# A nanobody against a putative Bacteroidota toxin

The starting design was a nanobody that sat across two neighboring surfaces of its target, a putative toxin component of a toxin-antitoxin system from Bacteroidota (possibly one domain of it).

Target sequence: MLRWYIICKENDWQSFSVLKQQLPGTDYVGNDLYVFNTLGNKYRLIARIFFNPRTIFVKFIGTHADYDRVRLSDL

Starting nanobody: QVQLVETGGGLVQPGGSLRLSCTASGFTISTEWMTWYRQAPGKQRELVAVINSRGDDTNYTDSVRGRFTISRDNTKNMVYLQMNSLKPEDTAVYYCNVLLGESWGQGTQVTVSS

Backbone model:
């Protein structure tokens, strides 16, 4: 979590391809939503990300089990 | 061995339909979110569709929304992509995977051409 926050704070990604180079454990899931593995794959984080200007809204943080309950339409 | 095998691709005319299948072996998909990706020649692999572990929530890239439907059958360990109203720009190799997964199969070629 702290590492993810620091990487996000210190980088100004201009596109998803640049973001994925810096955070390889990232997938796009549509509607500007991105899923991340954090803390050695213990946690998953979902954020809505815009790239111009770069803006990040954290929508979900939880364990792998909590992630199974997420509905993308609710975020 | 963890394996994902895509089938169902082929040559089809514009406006046609295909149904892709993905068979998983060496693990169960029942707790995993599953995705379809595609890669056209000279382009990066891109998201097509995602489905949650229960099969009750889905999302699609804008270019396929309303035309493609992702579904799953956890009892058969399979994921599907129903592709309707196909366009030449849908021509690509299609891959399924676990969300955030790094193990890729061979994919299945879909060619939409007159």
């Amino acid at each position: 979590m702290l590492r993810w926050y620091i990487i996000c704070k210190e980088n100004d990604w201009q596109s998803f391809s640049v973001l994925k180079q810096q955070l390889p454990g990232t997938d796009y899931v549509g509607n500007d939503l991105y899923v991340f593995n954090t803390l050695g794959n213990k946690y998953r984080l979902i954020a809505r990300i815009f790239f111009n200007p770069r803006t990040i809204f954290v929508k979900f943080i939880g364990t792998h089990a909590d992630y199974d309950r997420v509905r993308l339409s609710d975020l | 061995q963890v394996q994902l095998v895509e089938t169902g691709g082929g040559l089809v005319q514009p406006g046609g339909s295909l149904r892709l299948s993905c068979t998983a072996s060496g693990f169960t998909i029942s707790t995993e979110w599953m995705t379809w990706y595609r890669q056209a020649p000279g382009k990066q692999r891109e998201l097509v569709a995602v489905i949650n572990s229960r099969g009750d929530d889905t999302n699609y890239t804008d270019s396929v929304r309303g035309r493609f439907t992702i579904s799953r059958d956890n009892t058969k360990n399979m994921v599907y992509l129903q592709m309707n109203s196909l366009k030449p720009e849908d021509t690509a190799v299609y891959y399924c995977n676990v969300l955030l997964g790094e193990s890729w199969g061979q994919g299945t070629q879909v060619t939409v051409s007159s």

Numbering runs sequentially along each chain and follows no antibody scheme. All structures and outcomes here were computed, and none was checked by experiment.

The nanobody's CDR3 and nearby framework lay on the target's strands, around Asp27, Val29 and Val35. CDR1 and much of CDR2 met the target's helix-and-loop stretch from Tyr67 to Leu72. Each variant was made from the incumbent, the best design so far, and compared with it.

## The strand face and the edge of CDR1

For binding to the target, D56G with L99R was predicted to be detrimental. In CDR2, Asp56 had formed a salt bridge and a backbone hydrogen bond with the target's Arg71. In CDR3, Leu99 had rested against the target's Asp27, Val29, Val35 and Tyr67. The variant had no reliable pose, and the loss could not be assigned to either mutation alone.

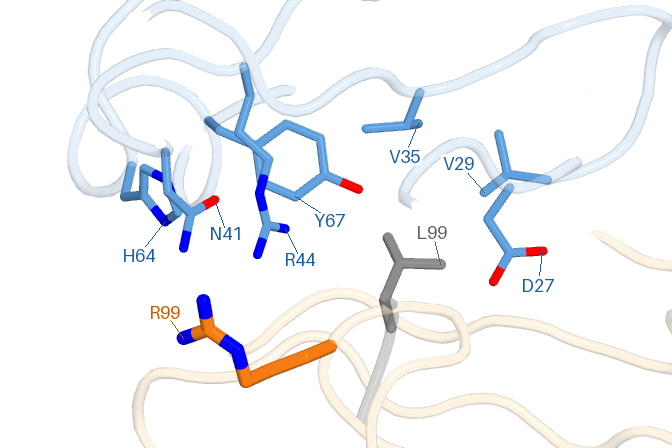
L99R beside the target's Asp27, Val29, Val35 and Tyr67, with the old side chain gray, the new one orange and target residues blue. In every panel, a dashed line is a polar contact in that particular model; the description keeps to bonds found in a majority of the models.

Predicted binding under V50Q was impaired. Val50 of CDR2 had made a nonpolar contact with the target's Val29. The variant's placement was uncertain, but a longer, polar glutamine probably suited that hydrophobic spot poorly.

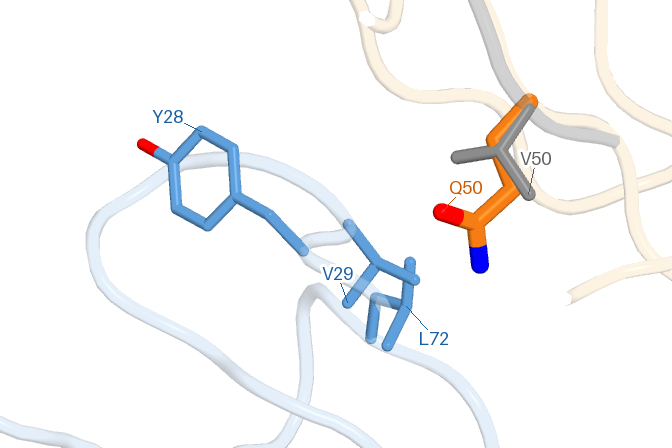
V50Q laid onto the earlier design's pose, near the target's Tyr28, Val29 and Leu72.

Benchmarked against the incumbent, N59G ranked lower for predicted binding. Asn59 of CDR2 had hydrogen-bonded to the backbone of the target's Val29 and lain against Gly30. Glycine has no side chain to do either, which may explain why no dependable pose emerged.

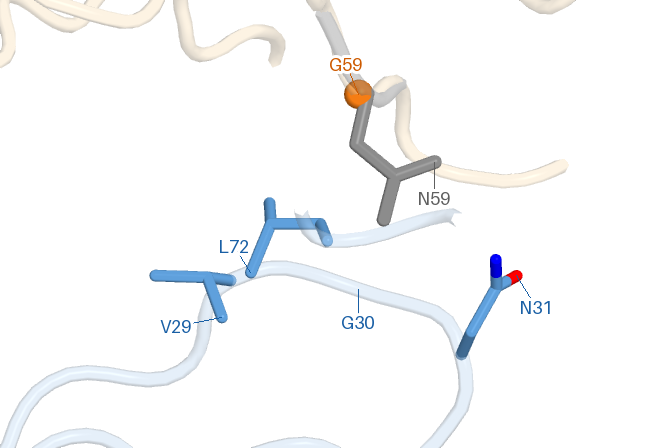
N59G laid onto the earlier design's pose, near the target's Val29, Gly30 and Asn31.

The predicted call on L100S was reduced binding. Leu100 of CDR3 had covered the target's Thr26, Asp27, Val35 and Asn37, with its backbone hydrogen-bonded to Asp27. The variant could not be placed confidently. Serine presumably gave up that packing without a compensating interaction.

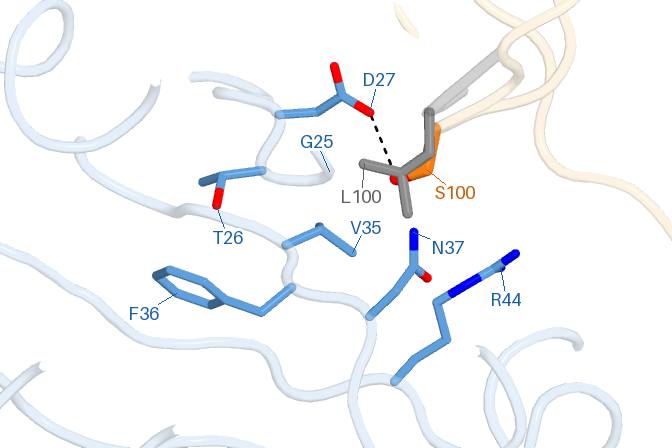
L100S with the target's Thr26, Asp27, Val35 and Asn37.

In the E32D variant, modelled recognition of the target was essentially intact. Glu32 of CDR1 had only grazed the target's His64, and the shorter aspartate made no lasting contact, so there was apparently little to lose. The starting design remained the incumbent.

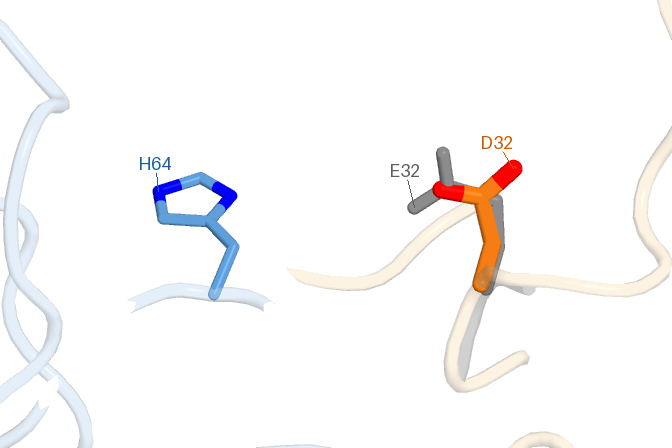
E32D near the target's His64.

## CDR3 and the helical stretch

For D56K with L100V, the computed binding verdict was unfavorable. Lysine put a positive charge where Asp56 had paired with the target's Arg71, while valine shortened the side chain that had reached the target's strands. Either could have contributed, and no trustworthy pose was available to separate them.

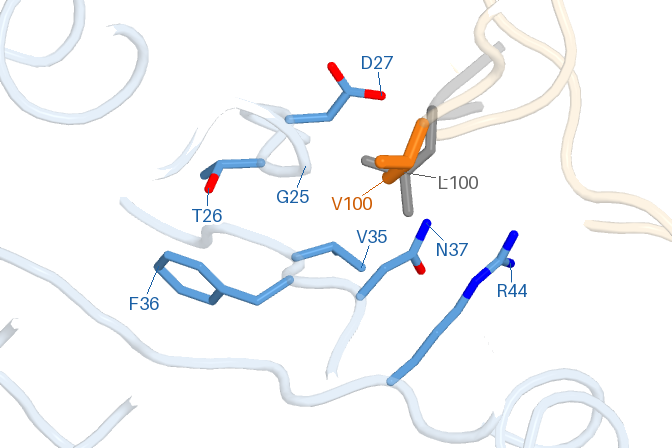
L100V with the target's Thr26, Asp27, Val35 and Asn37.

L100Q was predicted to be detrimental to binding, and it left the pose unresolved. Glutamine had the length to reach the target's Val35 and Asn37, but its neutral amide seemed a poor substitute for leucine's packing in this design.

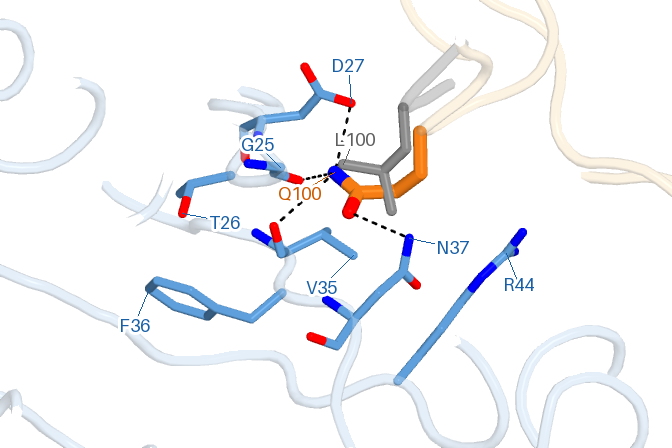
L100Q with the target's Asp27, Val35, Asn37 and Arg44.

Under D57E, binding was expected to be impaired. Asp57 of CDR2 had leaned on the target's Arg71 and hydrogen-bonded to the backbone of Leu72. The variant kept the charge yet had no settled pose, suggesting that this backbone bond needed aspartate's shorter reach.

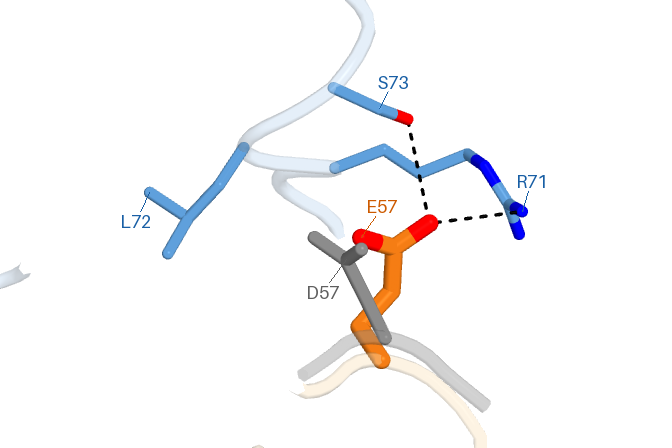
D57E beside the target's Arg71, Leu72 and Ser73.

S53Y ranked below the incumbent for predicted binding. Ser53 of CDR2 had only brushed the target's Asp68, so lost contacts did not explain the result. A bulky ring may have crowded the helix, though the pose was too uncertain to tell.

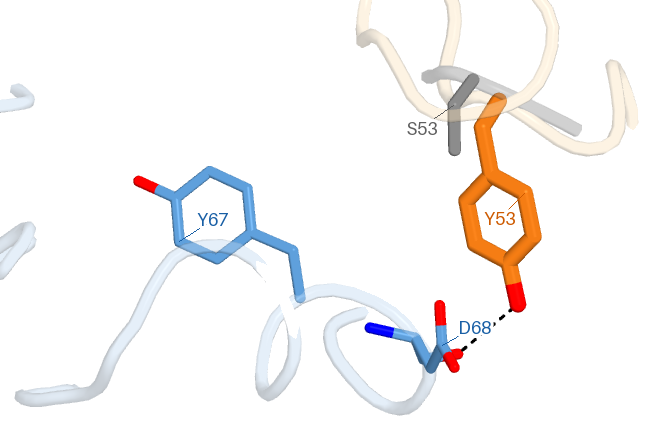
S53Y near the target's Tyr67 and Asp68.

The predicted call on E32R with W33R, both in CDR1, was greatly enhanced binding. Where Glu32 had hardly met the target, Arg32 formed a salt bridge with the target's Asp68. Trp33 had lain on the target's Tyr67, Val70 and Leu72. Arg33 packed against Tyr67, Asp68 and Leu72, hydrogen-bonded to the backbone of Tyr67 and Val70, and bonded to Asp68 through its own backbone. Arginine plausibly suited this site because its stem can pack while its tip donates hydrogen bonds to the carbonyls exposed at a helix end.

Nearby, the binder's Asn52 and Ser53 gained hydrogen bonds to the backbone of the target's Arg69 and Asp68, respectively, while its Arg54 lost one to Asp68. In CDR3, Leu99 left the target's Val29 and Leu100 left Thr26. The credit belonged to the pair of mutations, and both were carried forward in the new incumbent.

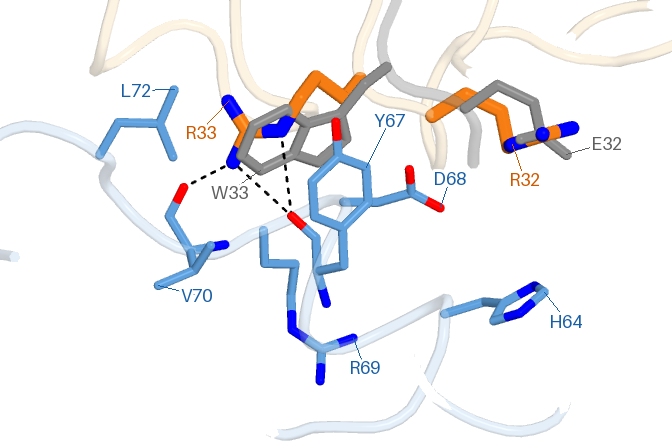
E32R and W33R with the target's Tyr67, Asp68, Val70 and Leu72.

## CDR2 and the patch around the target's Arg44

In the L100D variant, predicted recognition of the target was better. By now Leu100 rested only on the target's Gly25, whereas Asp100 hydrogen-bonded to Asn37 and formed a salt bridge with Arg44. The binder's Arg32 also came close to Arg44, a like-charge pairing. Unlike the earlier substitutions here, aspartate offered a complementary charge and replaced a leucine with little packing left, and either difference may have mattered. L100D joined the incumbent.

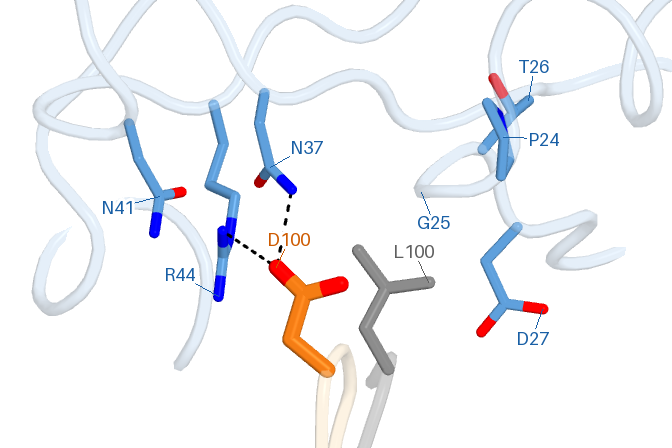
L100D with the target's Gly25, Asn37 and Arg44.

For N52E with L99T, the predicted verdict was strongly unfavorable, with no credible pose. Asn52 had bonded to the backbone of the target's Arg69, and glutamate cannot donate a hydrogen bond as an amide can. Threonine offered less reach than Leu99, which had touched the target's Asp27, Val35, Arg44 and Tyr67. Neither effect was isolated.

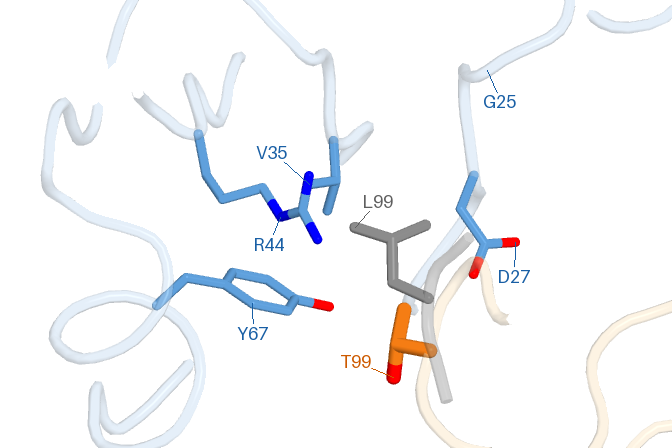
L99T laid onto the earlier design's pose, near the target's Asp27, Val35, Arg44 and Tyr67.

R32E with D56S was predicted to be highly detrimental to binding, and the variant could not be positioned reliably. It removed the charges that had paired with the target's Asp68 and Arg71, and restored an acid near Asp68. Their separate costs remained unknown.

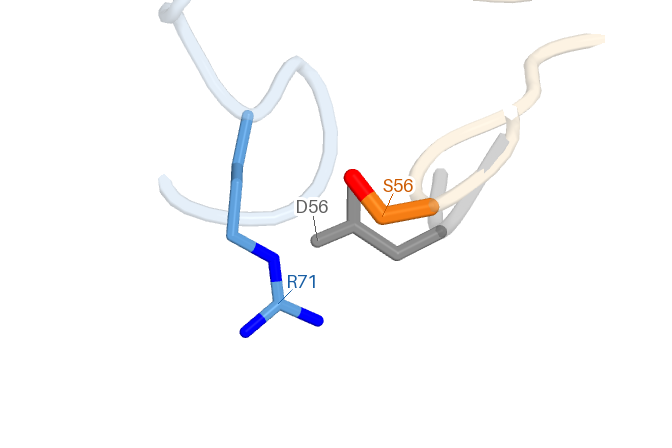
D56S beside the target's Arg71.

Modelled binding under L99R alone was improved. Like leucine, Arg99 packed against the target's Val35, Arg44 and Tyr67. It also formed a salt bridge with Asp27 and hydrogen-bonded to Asn37 and the backbone of Gly25. These gains apparently outweighed the like charge of Arg44 and the loss of hydrogen bonds from the binder's Tyr37, Arg65 and Asp100 to the target's Asp27, Asn31 and Asn37, respectively.

L99R was kept in the incumbent. Its earlier appearance had been alongside D56G and in the starting design, so the companion mutation or the background could explain the different outcome.

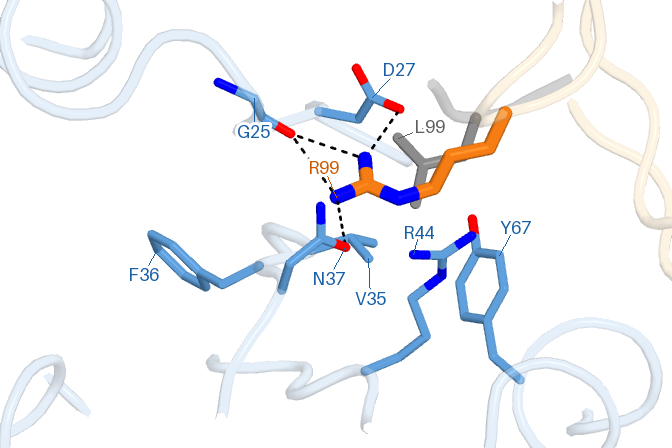
L99R with the target's Gly25, Asp27, Val35, Asn37, Arg44 and Tyr67.

Against this incumbent, N52Q ranked far lower for predicted binding and yielded no convincing pose. Glutamine retained the amide that had bonded to the backbone of the target's Arg69, but held it one carbon farther out. As with N52E, the extra length may have spoiled a close fit.

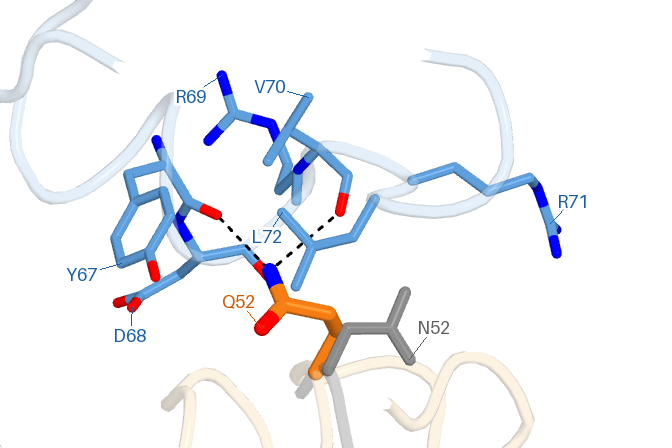
N52Q beside the target's stretch from Tyr67 to Leu72, including Arg69.

The predicted call on D57S with R99I was sharply reduced binding. Asp57 had lain against the target's Arg71 and bonded to the Leu72 backbone and to both backbone and side chain of Ser73. Serine might have fallen short of these, while isoleucine could not reproduce Arg99's salt bridge or hydrogen bonds. The pose was indeterminate, and neither mutation could be singled out.

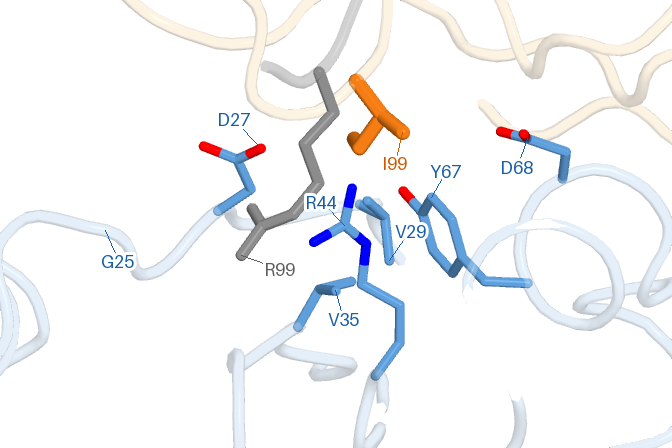
R99I laid onto the earlier design's pose, near the target's Gly25, Asp27, Val35 and Arg44.

## The whole interface

The best design carried E32R, W33R, L99R and L100D. It ranked far above the start for predicted binding, with a confidently modelled interface.

Final nanobody: QVQLVETGGGLVQPGGSLRLSCTASGFTISTRRMTWYRQAPGKQRELVAVINSRGDDTNYTDSVRGRFTISRDNTKNMVYLQMNSLKPEDTAVYYCNVRDGESWGQGTQVTVSS

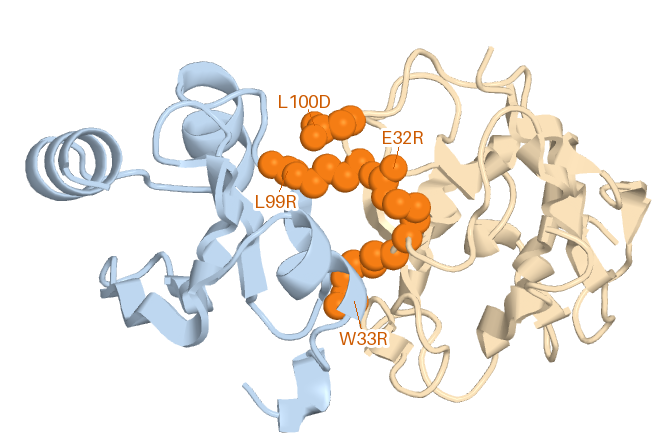
The final complex, with the target pale blue, the binder pale orange and side chains that differ from the start as orange spheres.

At the target's helical stretch, the predictions favored arginines at binder positions 32 and 33 together, pairing with Asp68 and engaging the nearby backbone. On the strands, with those arginines in place, they favored a long cation at 99 for the target's Asp27 and an acid at 100 for its Arg44.

In CDR2, they favored nonpolar Val50, small Ser53, and the short polar side chains of Asn52, Asp57 and Asn59 for bonding to the target's backbone. Asp56, opposite the target's Arg71, looked worth keeping, though it was never mutated alone. The changes to avoid, on these predictions, were lengthening 52 or 57 even with the same chemistry, placing a long polar residue at 50, adding bulk at 53, removing the side chain at 59, and giving up leucine's packing at 100 without gaining a charge pair.